# Nanobody mutations against a cyanobacterial TIGR02449 family protein

The target is a TIGR02449 family protein from Cyanobacteriota, or possibly one domain of it. Its binding site is a helical surface where leucines lie among charged and polar side chains. The binder is a 112-residue nanobody, numbered sequentially along its chain rather than by an antibody scheme. Nothing was tested experimentally: all structures and binding effects are model predictions.

Target sequence: MSEISELTSLEQATLQELAETIAELEQYRERLENDTLLMAQRAKISKSQALASLKPQLDRIDAQLEALRQQHVTLVEGQ

Starting nanobody: EVQLVESGGGLVQAGGSLRLSCVASGITISGNLLAWYRQPPGNERDWVATILRKSTLYADSVKGRFTVSRDNAKNTLYLQMNSLEPEDTATYYCWDLMTDIWGQGTLVTVSS

Predicted structure:
């Protein structure tokens, strides 16, 4: 609470952009996973195998989410 | 079809500068989450920078030396690399997160 109230208007805009981007990526990640499971069901292939094929992409998205979350924390706590 | 093409790599001495380009087709760089990665010889790809609509995030190892910019009219993302060090030697890639498309890469070699 108090850390956020001490931020400049530029830092507030950056925090909002980070929060929006994180939310968009989280939603994209969920959709990507769900769409992959649906494709596997329709094609009658293994769901675990389909998810394993998706894992490298999910790991990259997760690394980006971690970087974004860390920057969000850093900006809030560093101020 | 989504395609990313990097260029501008080459041989440069330590302390020098290079500007890399990533030309996109099939997507609009202003509306997509794009990133620069690099792969040092014999190593895994390392995150360099992520461009958002208004902000850019940088890895600590390049902060203050590298700058990302874009030219929306040319649908091109740039990476300006200054104060280059031998440790910056790598193949540099641009990546579009939403399509998971990578460019072919452009090699940067920084000699001491």

Initially, the binder's CDR2 loop hydrogen-bonds to target Glu17, while CDR3 lies against target Leu25, Tyr28 and Arg60. Each variant is made from, and compared with, the best design so far, called the parent.

## N32K

Binder Asn32, in CDR1, has no steady contact with the target. Predicted binding by the N32K variant surpasses that of the parent, and the mutation is carried forward. Lys32 makes no steady contact either, but binder Leu33 now reaches target Thr21, and binder Met98 adds target Glu24 and Leu25. The benefit is probably indirect.

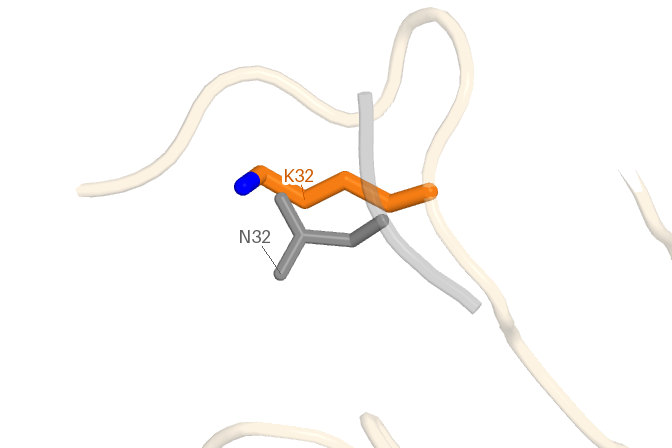
N32K, with no target residue close enough to draw; close-ups show old side chains in gray, new ones in orange and target residues in blue. In every panel, a dashed line is a polar contact in that particular model; the discussion ignores those that don't recur across predictions.

## K54R+M98G

Binder Lys54 (CDR2) makes a backbone hydrogen bond to target Glu17. Binder Met98 (CDR3) rests against target Glu24, Leu25 and Tyr28, with a backbone hydrogen bond to the last. When K54R+M98G is modeled, the complex is strongly destabilized, and no reliable pose emerges. Arginine preserves the charge, so losing methionine's packing is the likelier cause, though the pair cannot establish this.

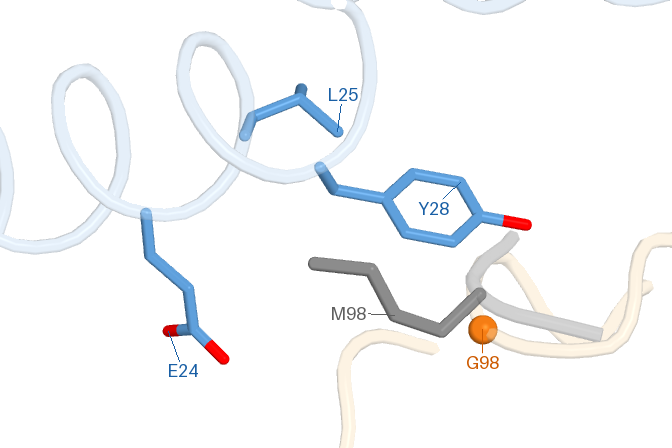
M98G with target Glu24, Leu25 and Tyr28.

## L57T+L97V

Binder Leu57 (CDR2) touches target Leu68 and Gln71, and binder Leu97 (CDR3) touches target Leu25 and Gln64. The predicted consequence of L57T+L97V is greatly weakened binding, with no dependable placement of the nanobody. Both replacements are shorter and β-branched, and either might fit poorly against the helices.

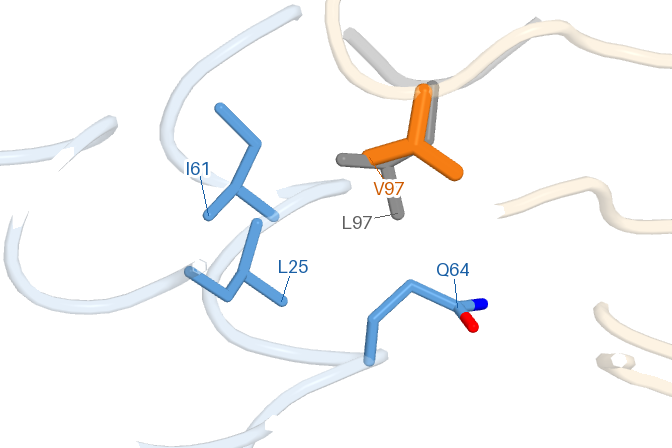
L97V with target Leu25, Ile61 and Gln64.

## L57K+L97V

The same two binder leucines, beside target Leu68 and Leu25 respectively, now become lysine and valine. The computed effect on binding is strongly negative, and the pose is again uncertain. The shared L97V may leave a hydrophobic gap, but it is never tested alone.

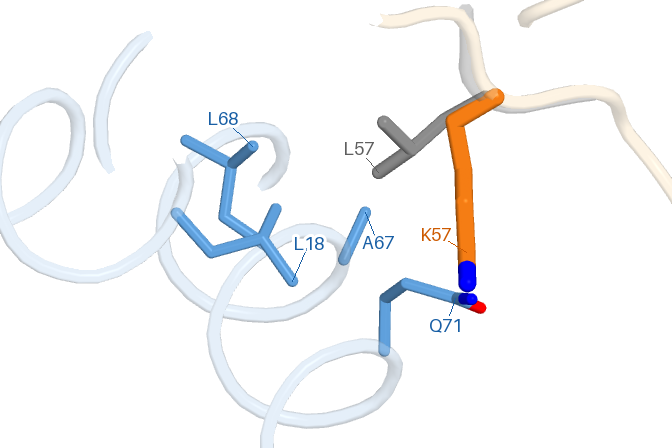
L57K with target Leu18, Ala67, Leu68 and Gln71.

## M98G

This variant changes only binder Met98, which covers target Glu24, Leu25 and Tyr28. Its predicted binding trails far behind the parent's, without a credible pose. M98G is therefore sufficient to explain the earlier double mutant's loss. Glycine removes nonpolar surface and may loosen the backbone that bonds to target Tyr28.

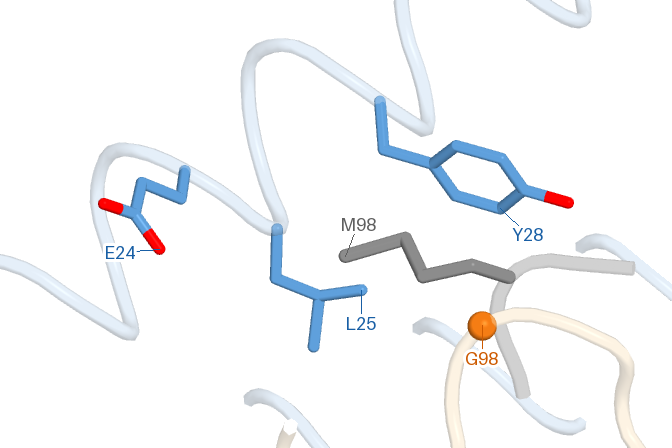
M98G with target Glu24, Leu25 and Tyr28.

## S55E+T99V

Binder Ser55 (CDR2) hydrogen-bonds to target Glu17 through both backbone and side chain, whereas binder Thr99 (CDR3) only grazes target Tyr28. Modeling S55E+T99V severely destabilizes the complex, leaving its geometry unresolved. Replacing a hydroxyl donor with a carboxylate beside target Glu17 plausibly causes repulsion, although T99V may contribute.

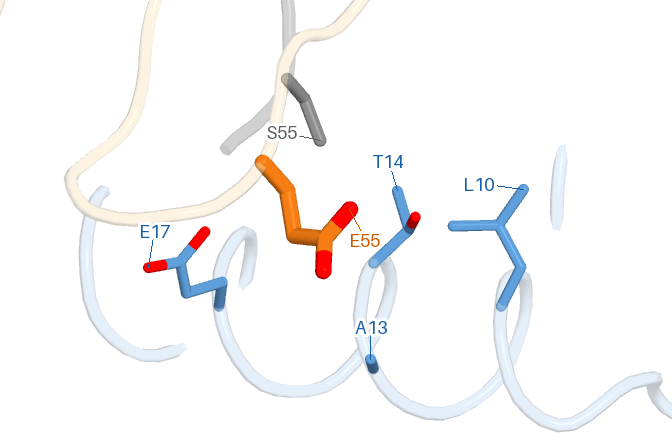
S55E with target Leu10, Ala13, Thr14 and Glu17.

## L52Q

Binder Leu52 (CDR2) sits against target Glu17 and Leu68. The expected consequence of L52Q is much weaker binding, and no convincing pose is found. The position seems to need leucine's particular nonpolar shape, which a polar amide cannot reproduce.

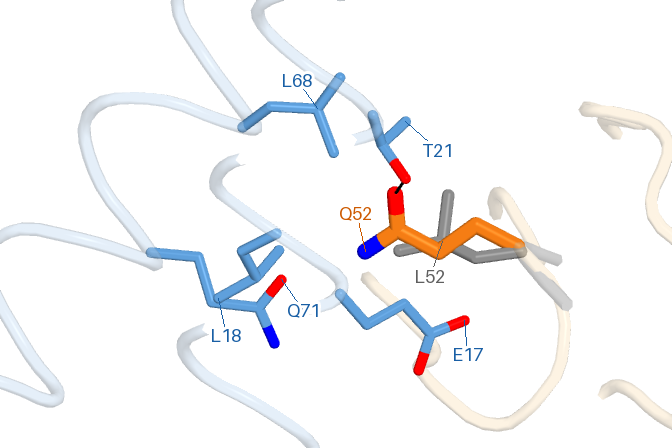
L52Q with target Glu17, Leu18, Thr21, Leu68 and Gln71.

## D100Y

Binder Asp100 (CDR3) contacts target Gln57 and forms a salt bridge with target Arg60. The predicted effect of D100Y on binding is sharply negative, with no trustworthy arrangement of the complex. Tyrosine both removes the charge and adds a bulky ring, and this variant cannot separate the two.

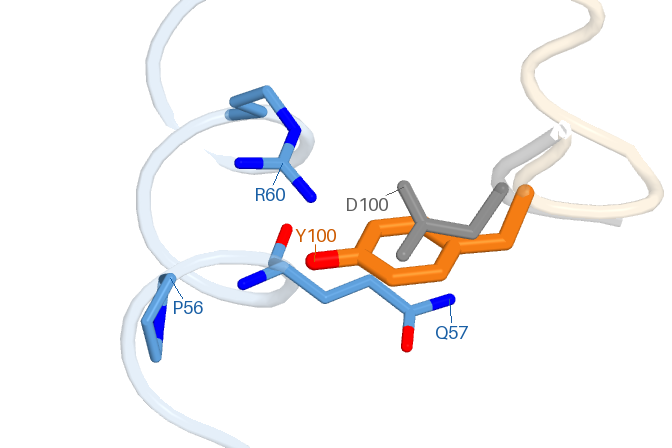
D100Y with target Pro56, Gln57 and Arg60.

## L33P+K54R

Binder Leu33 (CDR1) touches target Thr21, and the backbone of binder Lys54 bonds to target Glu17. Predicted binding by L33P+K54R far surpasses that of the parent, and both mutations are kept.

The nanobody shifts: CDR2 releases target Glu17, and the backbone of binder Arg54 bonds to target Glu24 instead. Binder Pro33 meets target Tyr28, which also gains a backbone hydrogen bond from binder Gly31. In the framework, Tyr37 and Trp47 pick up target Arg60 and Gln64, respectively. Proline may reshape CDR1 to favor this position, but neither mutation is isolated.

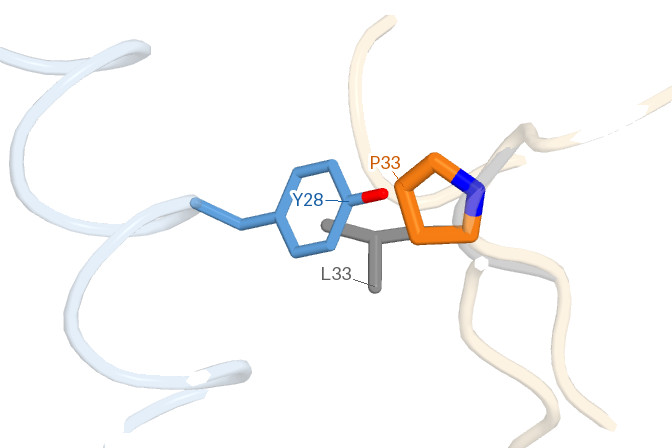
L33P with target Tyr28.

## D100Y in the Pro33 background

In the new parent, binder Asp100 still touches target Gln57 and pairs with target Arg60. When D100Y is modeled here, the complex is greatly destabilized. Tyr100 lies against target Arg60, but the nanobody moves: CDR1 contacts with target Tyr28 are lost, and binder Leu52 returns to target Glu17. Accommodating the ring may displace the whole binder.

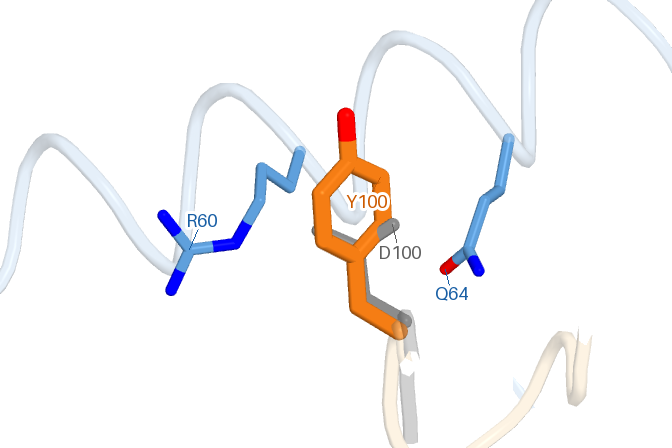
D100Y with target Arg60 and Gln64.

## S55L

Binder Ser55 now touches target Thr21 and bonds to target Glu24 through backbone and side chain. The predicted consequence of S55L is substantially weakened binding. Leu55 finds target Thr14, Leu18 and Gln71 as CDR2 slides back toward target Glu17 and CDR1 loses contacts with target Tyr28. These new contacts apparently cannot replace a small hydroxyl anchored to a glutamate.

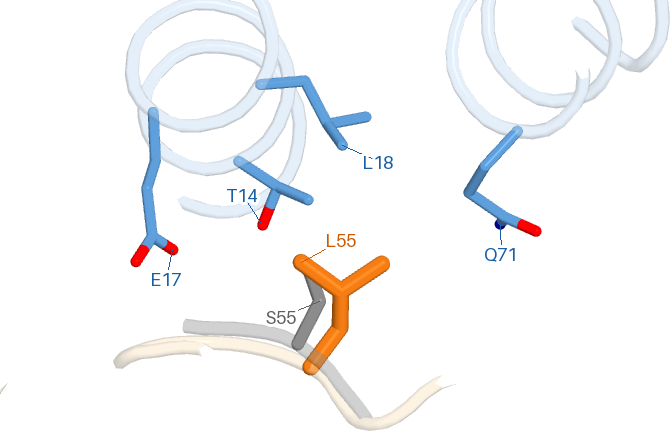
S55L with target Thr14, Glu17, Leu18 and Gln71.

## P33E+L57A

Binder Pro33 rests on target Tyr28, and binder Leu57 on target Thr21 and Leu68. The computed effect of P33E+L57A on binding is positive, and this variant becomes the parent.

Glu33 keeps the contact with target Tyr28 and adds a salt bridge to target Arg31. Ala57 retains only target Leu68, which binder Trp47 now also reaches, while binder Gly31 loses its hydrogen bond. The new charge pair and a closer fit around alanine could each contribute.

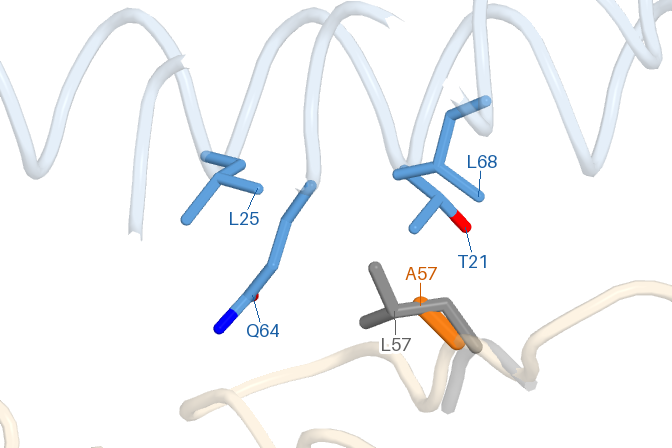
L57A with target Thr21, Leu25, Gln64 and Leu68.

## Y58R

Binder Tyr58 (CDR2) makes a backbone hydrogen bond to target Gln71. Predicted binding by Y58R resembles that of the parent, which is retained. The bond persists, and binder Ser55 gains one to target Thr21. A contact made through the backbone probably leaves the side chain free to vary.

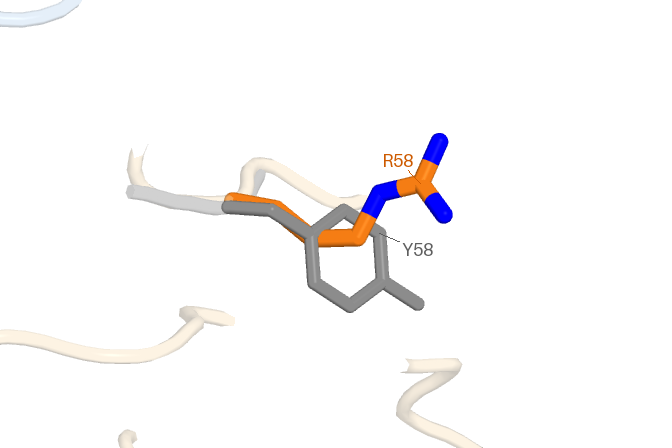
Y58R, with no target residue near enough to draw.

## E33I

Binder Glu33 lies against target Tyr28 and pairs with target Arg31. When E33I is modeled, the complex is heavily destabilized and has no well-defined pose. The lost salt bridge may matter, but earlier parents managed with leucine or proline here, so isoleucine's β-branching may also suit the loop poorly.

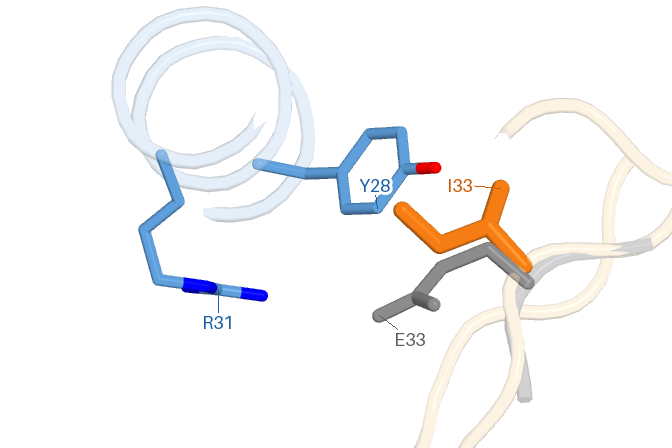
E33I with target Tyr28 and Arg31.

## R54K+D100G

Binder Arg54 touches target Glu24 and bonds to it through the backbone, while binder Asp100 contacts target Gln57 and Arg60. The predicted consequence of R54K+D100G is preserved binding, and the parent stands. Lys54 reproduces arginine's contacts. Gly100 loses the salt bridge, but the backbone of binder Thr99 gains a hydrogen bond to target Gln57. The charge thus appears dispensable here, suggesting that bulk was tyrosine's main problem.

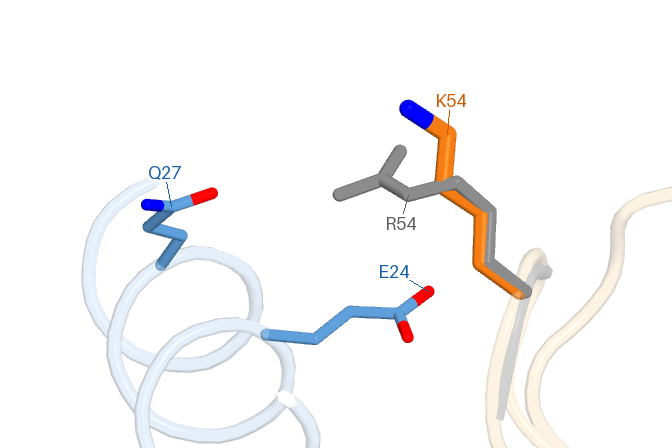
R54K with target Glu24 and Gln27.

## R53S+Y58W

Binder Arg53 and Tyr58, both in CDR2, make backbone hydrogen bonds to target Glu24 and Gln71, respectively. The expected effect of R53S+Y58W on binding is neutral, so it is not adopted. Both bonds survive, consistent with these positions contributing mainly their backbones.

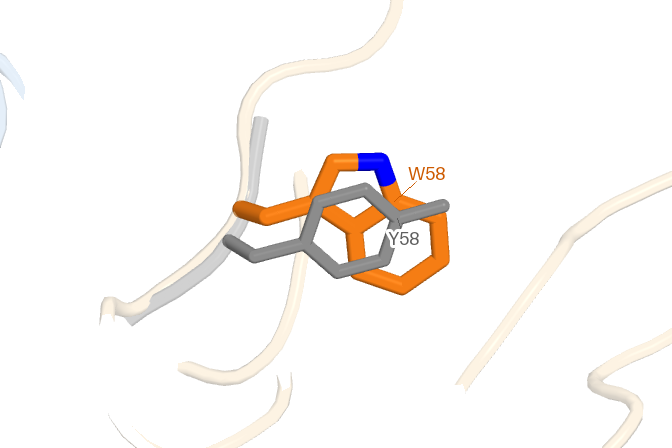
Y58W, with no target residue close enough to show.

## L52I+D100E

Binder Leu52 now lies on target Glu24 and Leu25, and binder Asp100 pairs with target Arg60 beside Gln57. Predicted binding by L52I+D100E falls far short of the parent's, and no reliable pose is obtained. Both mutations conserve chemistry but alter shape, so either the shifted branch or the longer acid could disturb the fit.

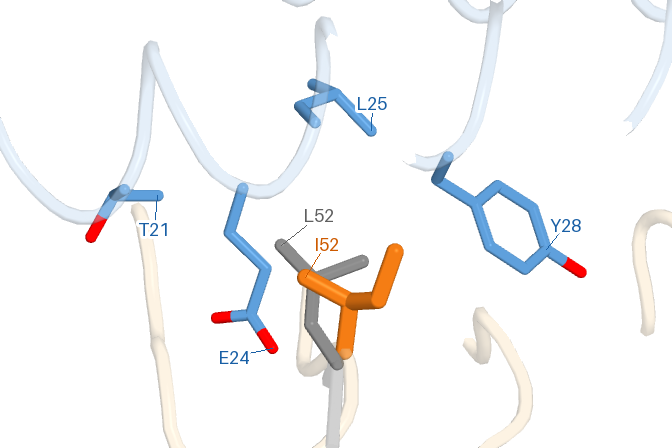
L52I with target Thr21, Glu24, Leu25 and Tyr28.

## The resulting design

The best design is the P33E+L57A variant, which differs from the start by N32K+L33E+K54R+L57A. Its modeled interface is well defined, and its predicted binding is far better than the starting nanobody's.

Final nanobody: EVQLVESGGGLVQAGGSLRLSCVASGITISGKELAWYRQPPGNERDWVATILRRSTAYADSVKGRFTVSRDNAKNTLYLQMNSLEPEDTATYYCWDLMTDIWGQGTLVTVSS

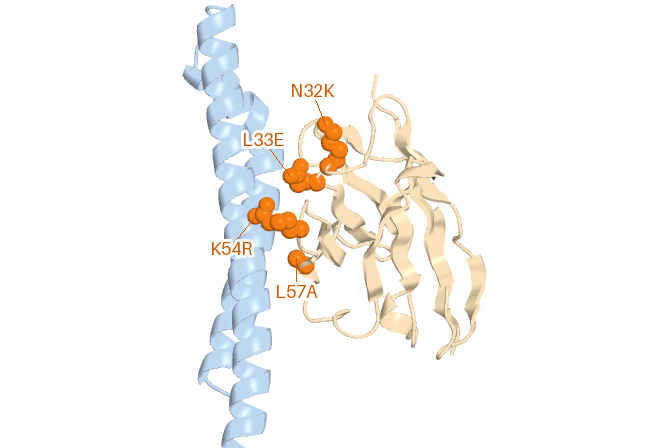
The final complex, with the target in pale blue, the binder in pale orange and side chains that differ from the start as orange spheres.

## What the target wants from a binder

The predictions favor a pose with CDR2 anchored on target Glu24 and both CDR1 and CDR3 against target Tyr28. Binder Ser55 supplies a small hydrogen-bond donor, while Leu52, Leu97 and Met98 provide nonpolar packing around target Leu25, Tyr28 and Ile61. The favored combination places glutamate at binder position 33, facing target Arg31, and alanine at 57, against target Leu68, with lysine at 32 helping indirectly. Binder Tyr37, Trp47, Trp95 and Trp102 cover the target helix from Gln57 to Leu68, although none was varied.

Binder positions 53 and 58 appear tolerant, 54 accepts either arginine or lysine, and 100 seems to prefer a small residue, charged or not. The predictions disfavor glutamine at 52, leucine at 55, isoleucine at 33, glycine at 98 and tyrosine at 100. L97V, S55E, L52I and D100E also warrant caution, though each was examined only alongside another mutation.